The surface covered by this binder is a run of strands and loops, edged by a helix, on a LytTR family transcriptional regulator from Staphylococcus. It mixes exposed hydrophobic and aromatic side chains with polar and charged groups. The sequence shown may be a single domain of the protein.

Target sequence: MKLRLNIGNAYPEECVSIEGPEMTEEIQQLVSYVDDLGRLTEIKGSIEDDIYFLNVKDIRSFMSLNKKIYAYTRDTEYSVAYRLYELESALPTQFVRISKSEIVNIDAIYKLQLQANGLIRIYFNNIDYTHSSRRYLKMIKERLSL

The starting design, a helical minibinder of 94 residues: SSEYAEMSAEQLAAAVAAIEASGTADEETVKQLKQLAEQLQELAEEREPTKEERRLLFRLHHYISVLMEDEDFSPESIAQLIELAKEAIEAMQQ

The two are predicted to dock like this:
Amino acid sequence: MKLRLNIGNAYPEECVSIEGPEMTEEIQQLVSYVDDLGRLTEIKGSIEDDIYFLNVKDIRSFMSLNKKIYAYTRDTEYSVAYRLYELESALPTQFVRISKSEIVNIDAIYKLQLQANGLIRIYFNNIDYTHSSRRYLKMIKERLSL
Amino acid sequence: SSEYAEMSAEQLAAAVAAIEASGTADEETVKQLKQLAEQLQELAEEREPTKEERRLLFRLHHYISVLMEDEDFSPESIAQLIELAKEAIEAMQQ
């Protein structure tokens, strides 16, 4: 792979151009890295008066309850000072909206189960699961190559 | 906290009312759902849920939100609602 750099005042915007005869796994990794530039890698979560610095890769999901937003790691619930739509645009692309009230980290998915009603149940382990809504079903299926 | 448990009970009652109004469920199913909503309301008023009970209430809350978002009152979706509500209630009854 060859690298070309054009840096200077003649370039008012940053741009990445990737050229090749076919889509390879290496090129896909570069695309993902570029898509995640400027995305959050860490957020503040709170429990009562305590503030924690959470690595977003360790967050399983974000849930809205009564206009309050919670982040879930494996075992812990944190309050976060973001709106769900802000998180959707600021998080790395591994985070996918599955309903009006939830965003999930696809890297935290243990298994998926197609339900009799046509919805997808998303398991984070043998015990914890959630469901997608119909509005987000097509996007989730495409994102997960189902 | 107790705020979430009360909201889950109110949310379940609202879902049951919507299911009843839709006419898609039989009378026995609506009666069962009404009983579950009443049980959850009573439990929510009696005490604070444990951490594990809160997880089950969050699961129930989210599923109700999805059903109401989609307006999906199929027998399969209602059966799942019943199971999630029973699971939360049983945990809170010890």
């Amino acid at each position: 792979m060859k690298l070309r750099l054009n840096i200077g005042n003649a370039y008012p915007e940053e741009c990445v151009s990737i050229e090749g005869p076919e889509m390879t796994e290496e090129i896909q990794q570069l695309v993902s890295y570029v898509d995640d530039l400027g995305r959050l890698t860490e957020i503040k979560g709170s429990i009562e008066d305590d503030i924690y610095f959470l690595n977003v890769k360790d967050i399983r999901s974000f849930m809205s309850l009564n206009k309050k937003i919670y982040a879930y790691t494996r075992d812990t619930e944190y309050s976060v000072a973001y709106r769900l739509y802000e998180l959707e645009s600021a998080l790395p692309t591994q985070f996918v909206r599955i309903s009006k009230s939830e965003i999930v980290n696809i890297d935290a998915i243990y298994k998926l189960q197609l339900q009799a009603n046509g919805l997808i149940r998303i398991y984070f382990n043998n015990i914890d699961y959630t469901h997608s809504s119909r509005r987000y079903l097509k996007m989730i299926k495409e994102r997960l190559s189902l | 906290s107790s705020e979430y448990a009360e909201m889950s009970a109110e949310q379940l009652a609202a879902a049951v009312a919507a299911i009843e109004a839709s006419g898609t469920a039989d009378e026995e199913t609506v009666k069962q759902l009404k009983q579950l909503a009443e049980q959850l309301q009573e439990l929510a008023e009696e005490r604070e849920p444990t951490k594990e009970e809160r997880r089950l209430l969050f699961r129930l809350h989210h599923y109700i939100s999805v059903l109401m978002e989609d307006e999906d009152f199929s027998p399969e979706s209602i059966a799942q609602l019943i199971e999630l509500a029973k699971e939360a209630i049983e945990a809170m009854q010890q």

All structures and binding outcomes described here come from computation, and none has been measured. In the starting model, the binder's third helix lies across the target surface, with its first and fourth helices reaching the edges. Each design in this ranked series is made from, and compared with, the working design, meaning the best one so far.

The first design carries E3Q in the binder's first helix, and predicted affinity is essentially unchanged. The glutamate only grazes target N66, and the glutamine only grazes target K68, so the charge seems to matter little here. A few contacts shift elsewhere, and the starting sequence remains the working design.

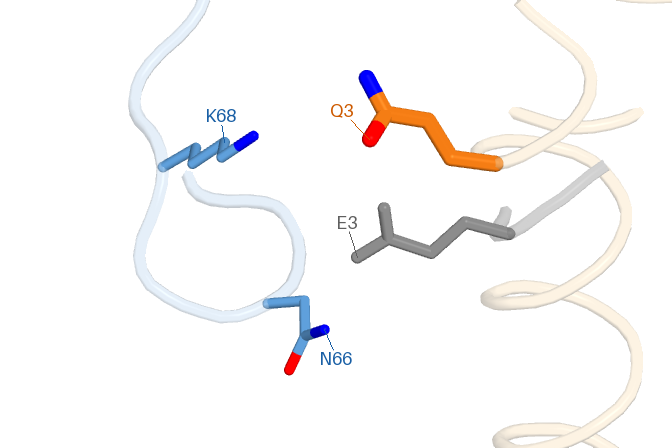
Binder E3Q near target N66 and K68, with the old side chain in gray, the new one in orange and target residues in blue. Here and below, any dashes link polar atoms that lie close in one sampled model; the text goes by what most predictions agree on, which may be fewer bonds.

With R55A and R59E together in the third helix, the binder is predicted to bind more weakly. Originally, R55 forms a salt bridge with target D128, while R59 hydrogen-bonds to the backbone of target I127 and rests against target Y129. The variant cannot be placed reliably on the target and is dropped. Removing positive charge and adding an acid near an aspartate is plausibly unfavorable, though neither substitution can be blamed alone.

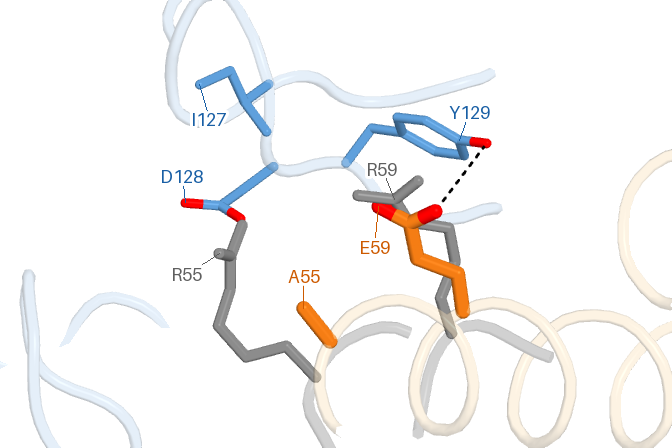
Binder R55A and R59E beside target I127, D128 and Y129.

Q11R, in the first helix, leaves the modelled interaction about as strong as before. The glutamine has no consistent partner, and the longer arginine merely brushes target N66, which suggests a peripheral position. It is not kept.

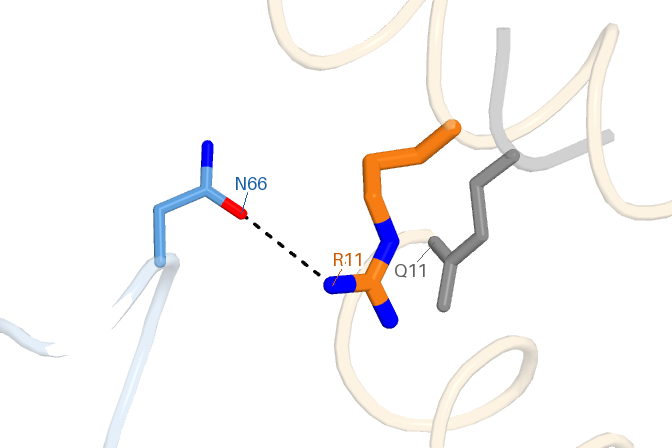
Binder Q11R with target N66.

R54V, in the third helix, makes little difference to predicted affinity and is not adopted. The arginine forms a salt bridge with target E77, whereas valine makes no lasting contact. An exposed ion pair can be worth little because water solvates the separate charges well, and that may be the case here.

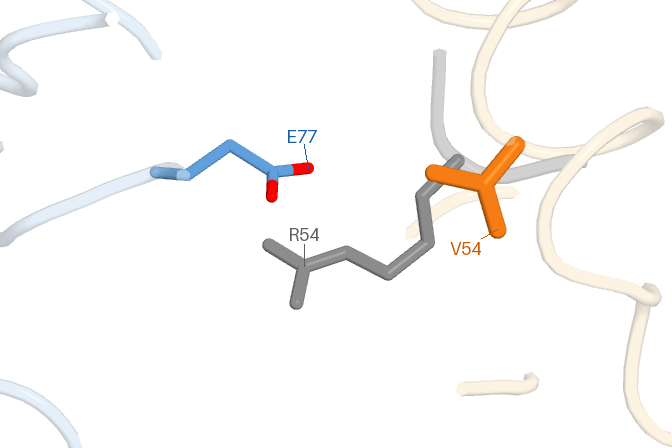
Binder R54V with target E77.

When R55E is combined with Y63T, predicted affinity decreases sharply, and both are discarded. In the working design, these third-helix residues pair with target D128 and lean on target H131, respectively. No dependable bound structure emerges for the variant. Repulsion between acids and the loss of a broad aromatic surface are both reasonable explanations, but their effects cannot be separated.

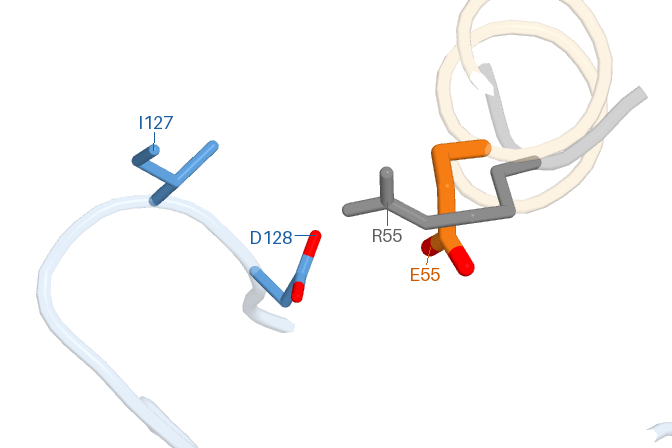
Binder R55E near target I127 and D128.

The design with S74V, in a binder loop, is predicted to bind about equally well. Serine lightly touches target N117, while valine finds no steady partner, so its added hydrophobic surface apparently goes unused. Serine stays.

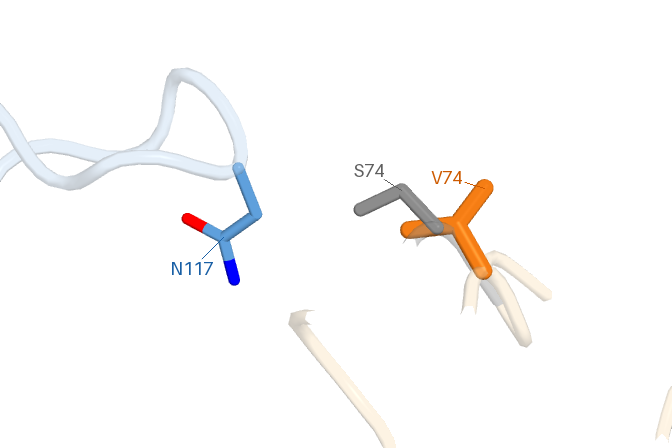
Binder S74V with target N117.

R59Q and H61Y come together in the third helix, and the modelled interaction gets much stronger. Glutamine preserves the hydrogen bond to the target's I127 backbone and the contact with its Y129, and adds a hydrogen bond to that tyrosine. Binder Y61 sits against target L65 as histidine did, and its larger ring may cover the leucine better. Nearby, binder R55 gains contact with target I127, while binder R54 and F58 lose some of theirs. The credit belongs to the pair, and both enter the working design.

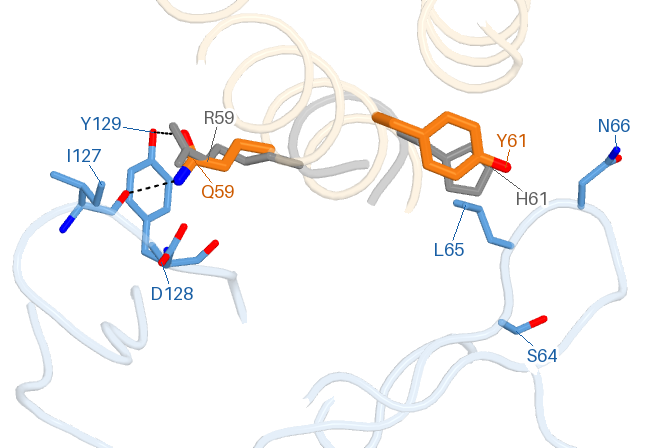
Binder R59Q and H61Y among target S64, L65, N66, I127, D128 and Y129.

Next comes Q59L, and predicted affinity decreases. Leucine still lies against target Y129, but its hydrocarbon side chain cannot reproduce glutamine's hydrogen bonds to that residue or to the target's I127 backbone. In this setting, its packing seems not to repay the loss, and glutamine is retained.

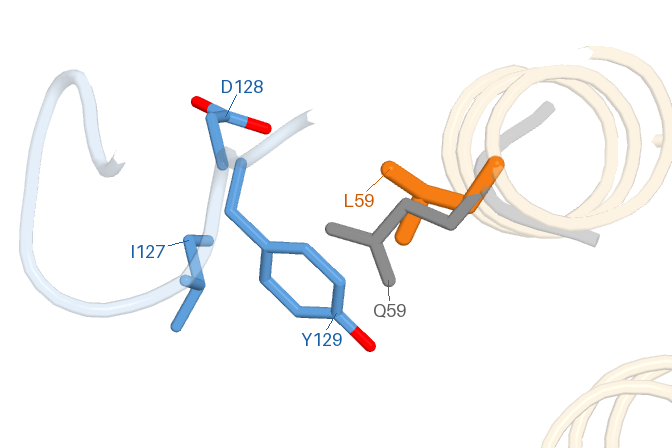
Binder Q59L beside target I127, D128 and Y129.

E76H, in the fourth helix, gives a design predicted to bind more weakly. Both side chains contact A116 and N117 in a target loop, so the contacts do not explain the difference. The working design keeps its glutamate.

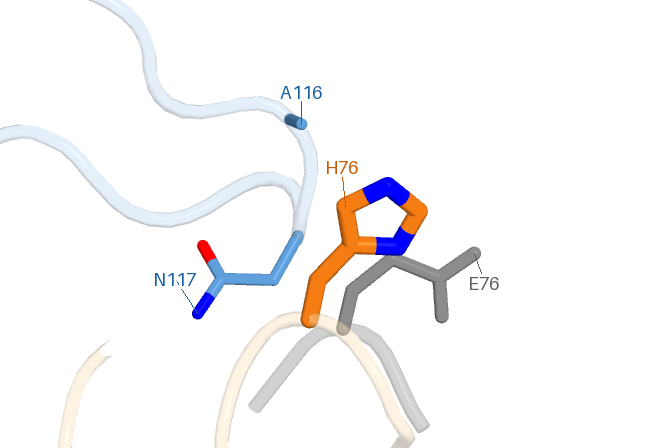
Binder E76H with target A116 and N117.

With Y4R in the first helix, predicted affinity holds roughly level. Tyrosine rests on target L65 and hydrogen-bonds to target E77, whereas arginine forms a salt bridge with that glutamate. The ion pair appears to offset what is lost without improving on it, so tyrosine stays.

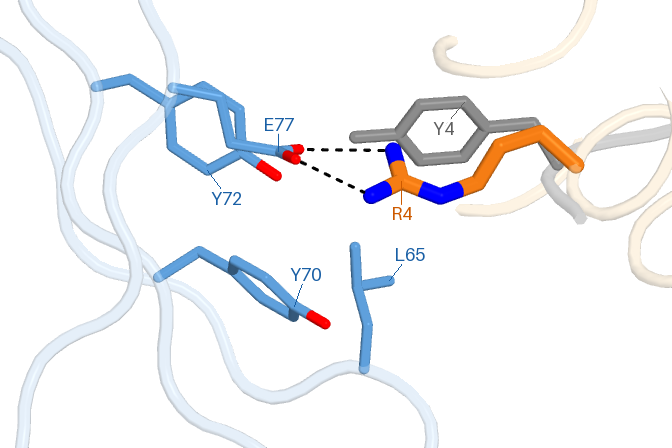
Binder Y4R near target L65, Y70, Y72 and E77.

Pairing D72N in the binder's loop with S77E in its fourth helix makes the modelled interaction weaker. Neutral N72 gives up the salt bridge to target R134. The new E77 keeps serine's hydrogen bond to target N117 and pairs with R134 itself, as binder D70 now does, while some packing against target S133 and A116 disappears. Salt bridges to the same arginine may not be interchangeable, although the cause is not isolated. Neither substitution is kept.

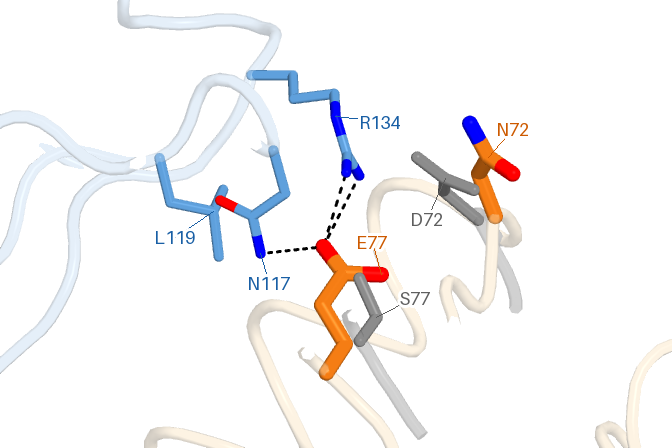
Binder D72N and S77E with target N117, L119 and R134.

The design carrying Q80I, in the fourth helix, is predicted to bind more tightly. Glutamine only skims target Q115 and R121, whereas isoleucine settles against Q115. Even a polar side chain has a hydrocarbon stem, and covering it with a compact nonpolar residue may account for the gain. I80 joins the working design.

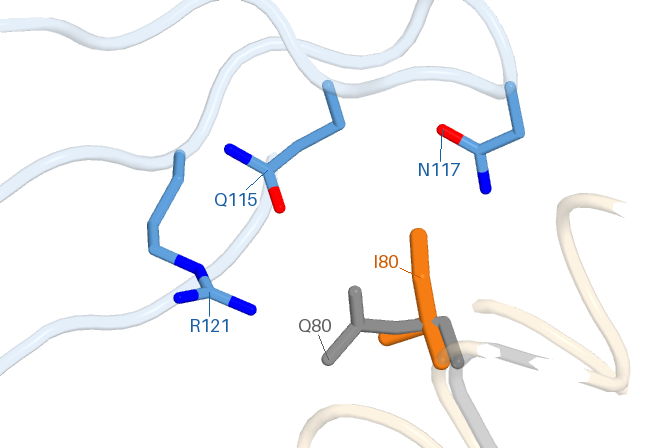
Binder Q80I beside target Q115, N117 and R121.

Y4R returns on this new background, and again predicted affinity hardly moves. As before, tyrosine's contact with target L65 and hydrogen bond to target E77 give way to a salt bridge with the latter. The repeat supports the idea of an even trade, and the working design is unchanged.

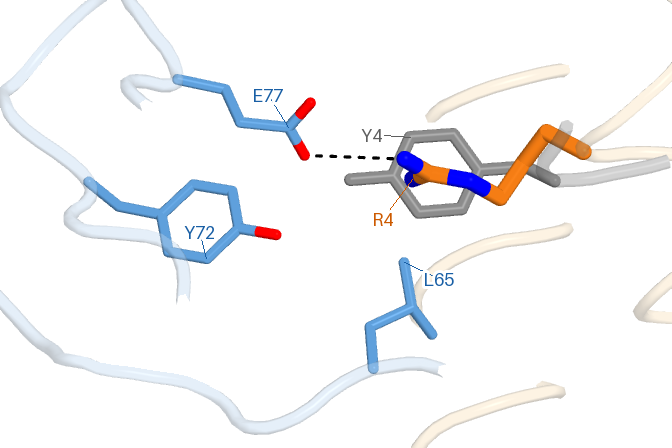
Binder Y4R with target L65, Y72 and E77.

With F58R in the third helix, predicted affinity increases. Phenylalanine contacts target Y72, while arginine reaches both Y72 and target M63, despite coming close to the positive charge of target R60. Binder R55 also gains contact with target D128, and binder H62 a hydrogen bond to target S101. Arginine's long chain probably supplies useful packing, and the nearby acidic D128 may ease the repulsion. R58 is carried forward.

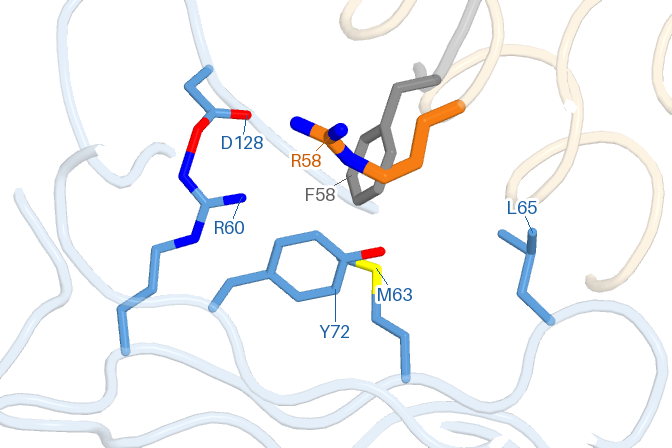
Binder F58R among target R60, M63, L65, Y72 and D128.

Q59I and H62Q, both in the third helix, together make the modelled interaction stronger. Isoleucine stays against target Y129 but loses the hydrogen bond to the target's I127 backbone. Q62 keeps histidine's contact with target M63 and replaces its bond to target S101 with hydrogen bonds to the target's E102, T130 and H131 backbone. A flexible amide that both donates and accepts may suit this polar cluster, although histidine reaches the same partners in the starting model. Leucine's earlier result at position 59 makes it tempting to credit Q62, but isoleucine has a different shape and neither change is tested alone. Both pass into the working design.

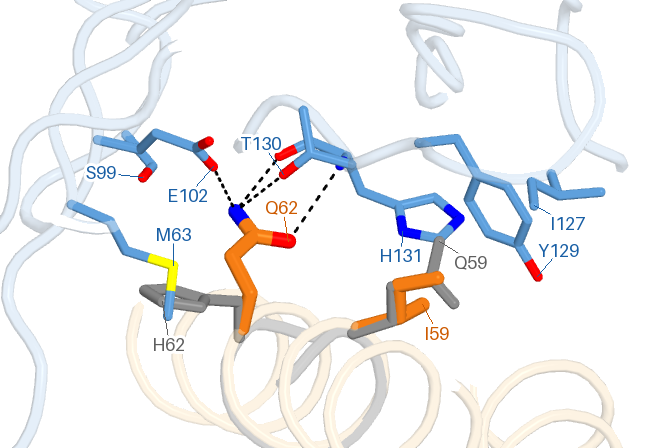
Binder Q59I and H62Q with target M63, E102, I127, Y129, T130 and H131.

A design combining E3I in the first helix with V66Q in the third is predicted to bind more weakly and is set aside. Position 3 still just brushes target N66, and Q66 meets target S132 and S133 as valine does. However, binder Y61 loses a hydrogen bond to the target's N66 backbone, and binder E69 loses its packing against target S133. Given the neutral result of E3Q, the longer, polar Q66 is the likelier cause, though this is unproven.

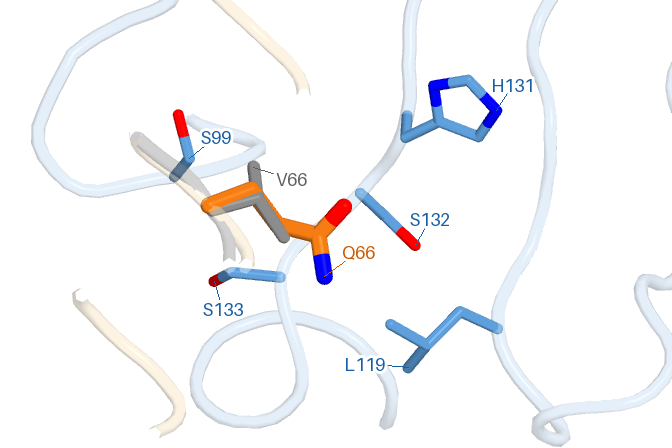
Binder V66Q near target S99, L119, H131, S132 and S133.

With I59P in the third helix and S77R in the fourth, predicted affinity decreases. Proline retains little of isoleucine's contact with target Y129 and lacks the backbone hydrogen that helps hold a helix together. Where serine hydrogen-bonds to target N117, arginine bonds to that residue's backbone and touches target L119, but also brings positive charge close to target R134. Either effect could contribute, and neither substitution is kept.

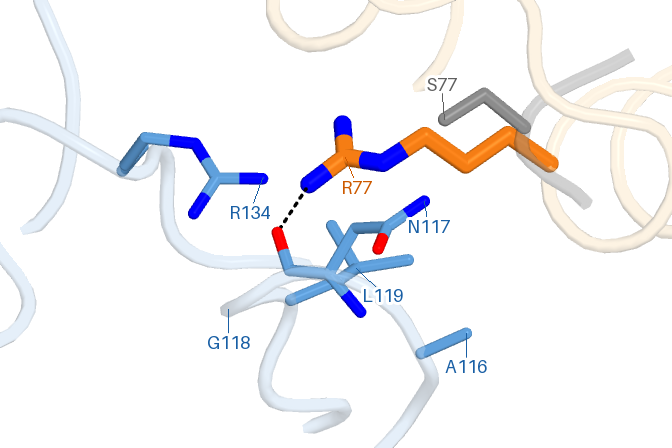
Binder S77R beside target A116, N117, G118, L119 and R134.

The best design of the series therefore differs from the start by F58R, R59I, H61Y, H62Q and Q80I. It is predicted to bind much more tightly than the starting design, and its interface is modelled with confidence.

Final sequence: SSEYAEMSAEQLAAAVAAIEASGTADEETVKQLKQLAEQLQELAEEREPTKEERRLLRILYQYISVLMEDEDFSPESIAILIELAKEAIEAMQQ

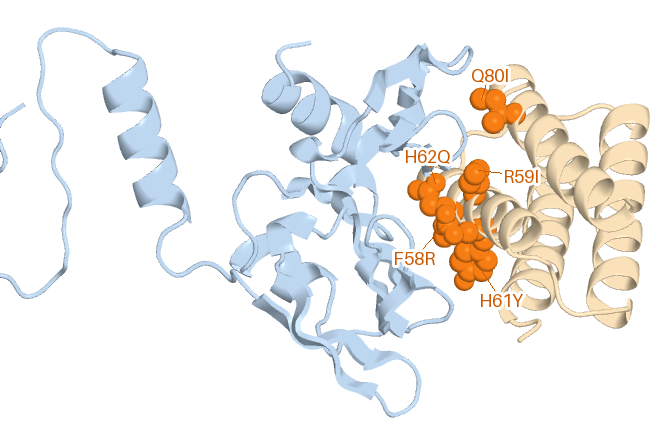
The whole final complex, with the target in pale blue, the binder in pale orange and side chains that differ from the start as orange spheres.

For this target, the predictions favor an interface carried by the binder's third helix. At position 58 they favor arginine, which in the final model lies along target M63 and Y72 and forms a salt bridge with target D128, with binder R55 close by at target I127 and D128. They also favor an aromatic ring at 61 over target L65, an amide at 62 among target E102, T130 and H131, and a side chain at 59 that covers target Y129, either glutamine or, alongside Q62, isoleucine. These last preferences rest largely on paired substitutions, as does the case for keeping tyrosine at 63 and a compact valine at 66.

Around that helix, the predictions favor a branched hydrophobic residue at 80 against target Q115, glutamate at 76 and a small serine at 77 by target N117, and an acid at 72 facing target R134. Binder E69 and D70 also contact the target around S133, but their importance is untested. Positions 3, 4, 11, 54 and 74 tolerate the single substitutions tried without predicted gain. The changes to avoid are leucine at 59 and histidine at 76 and, on the evidence of pairs, acids at 55 or 59 near target D128, proline within the third helix, and long charged side chains at 77.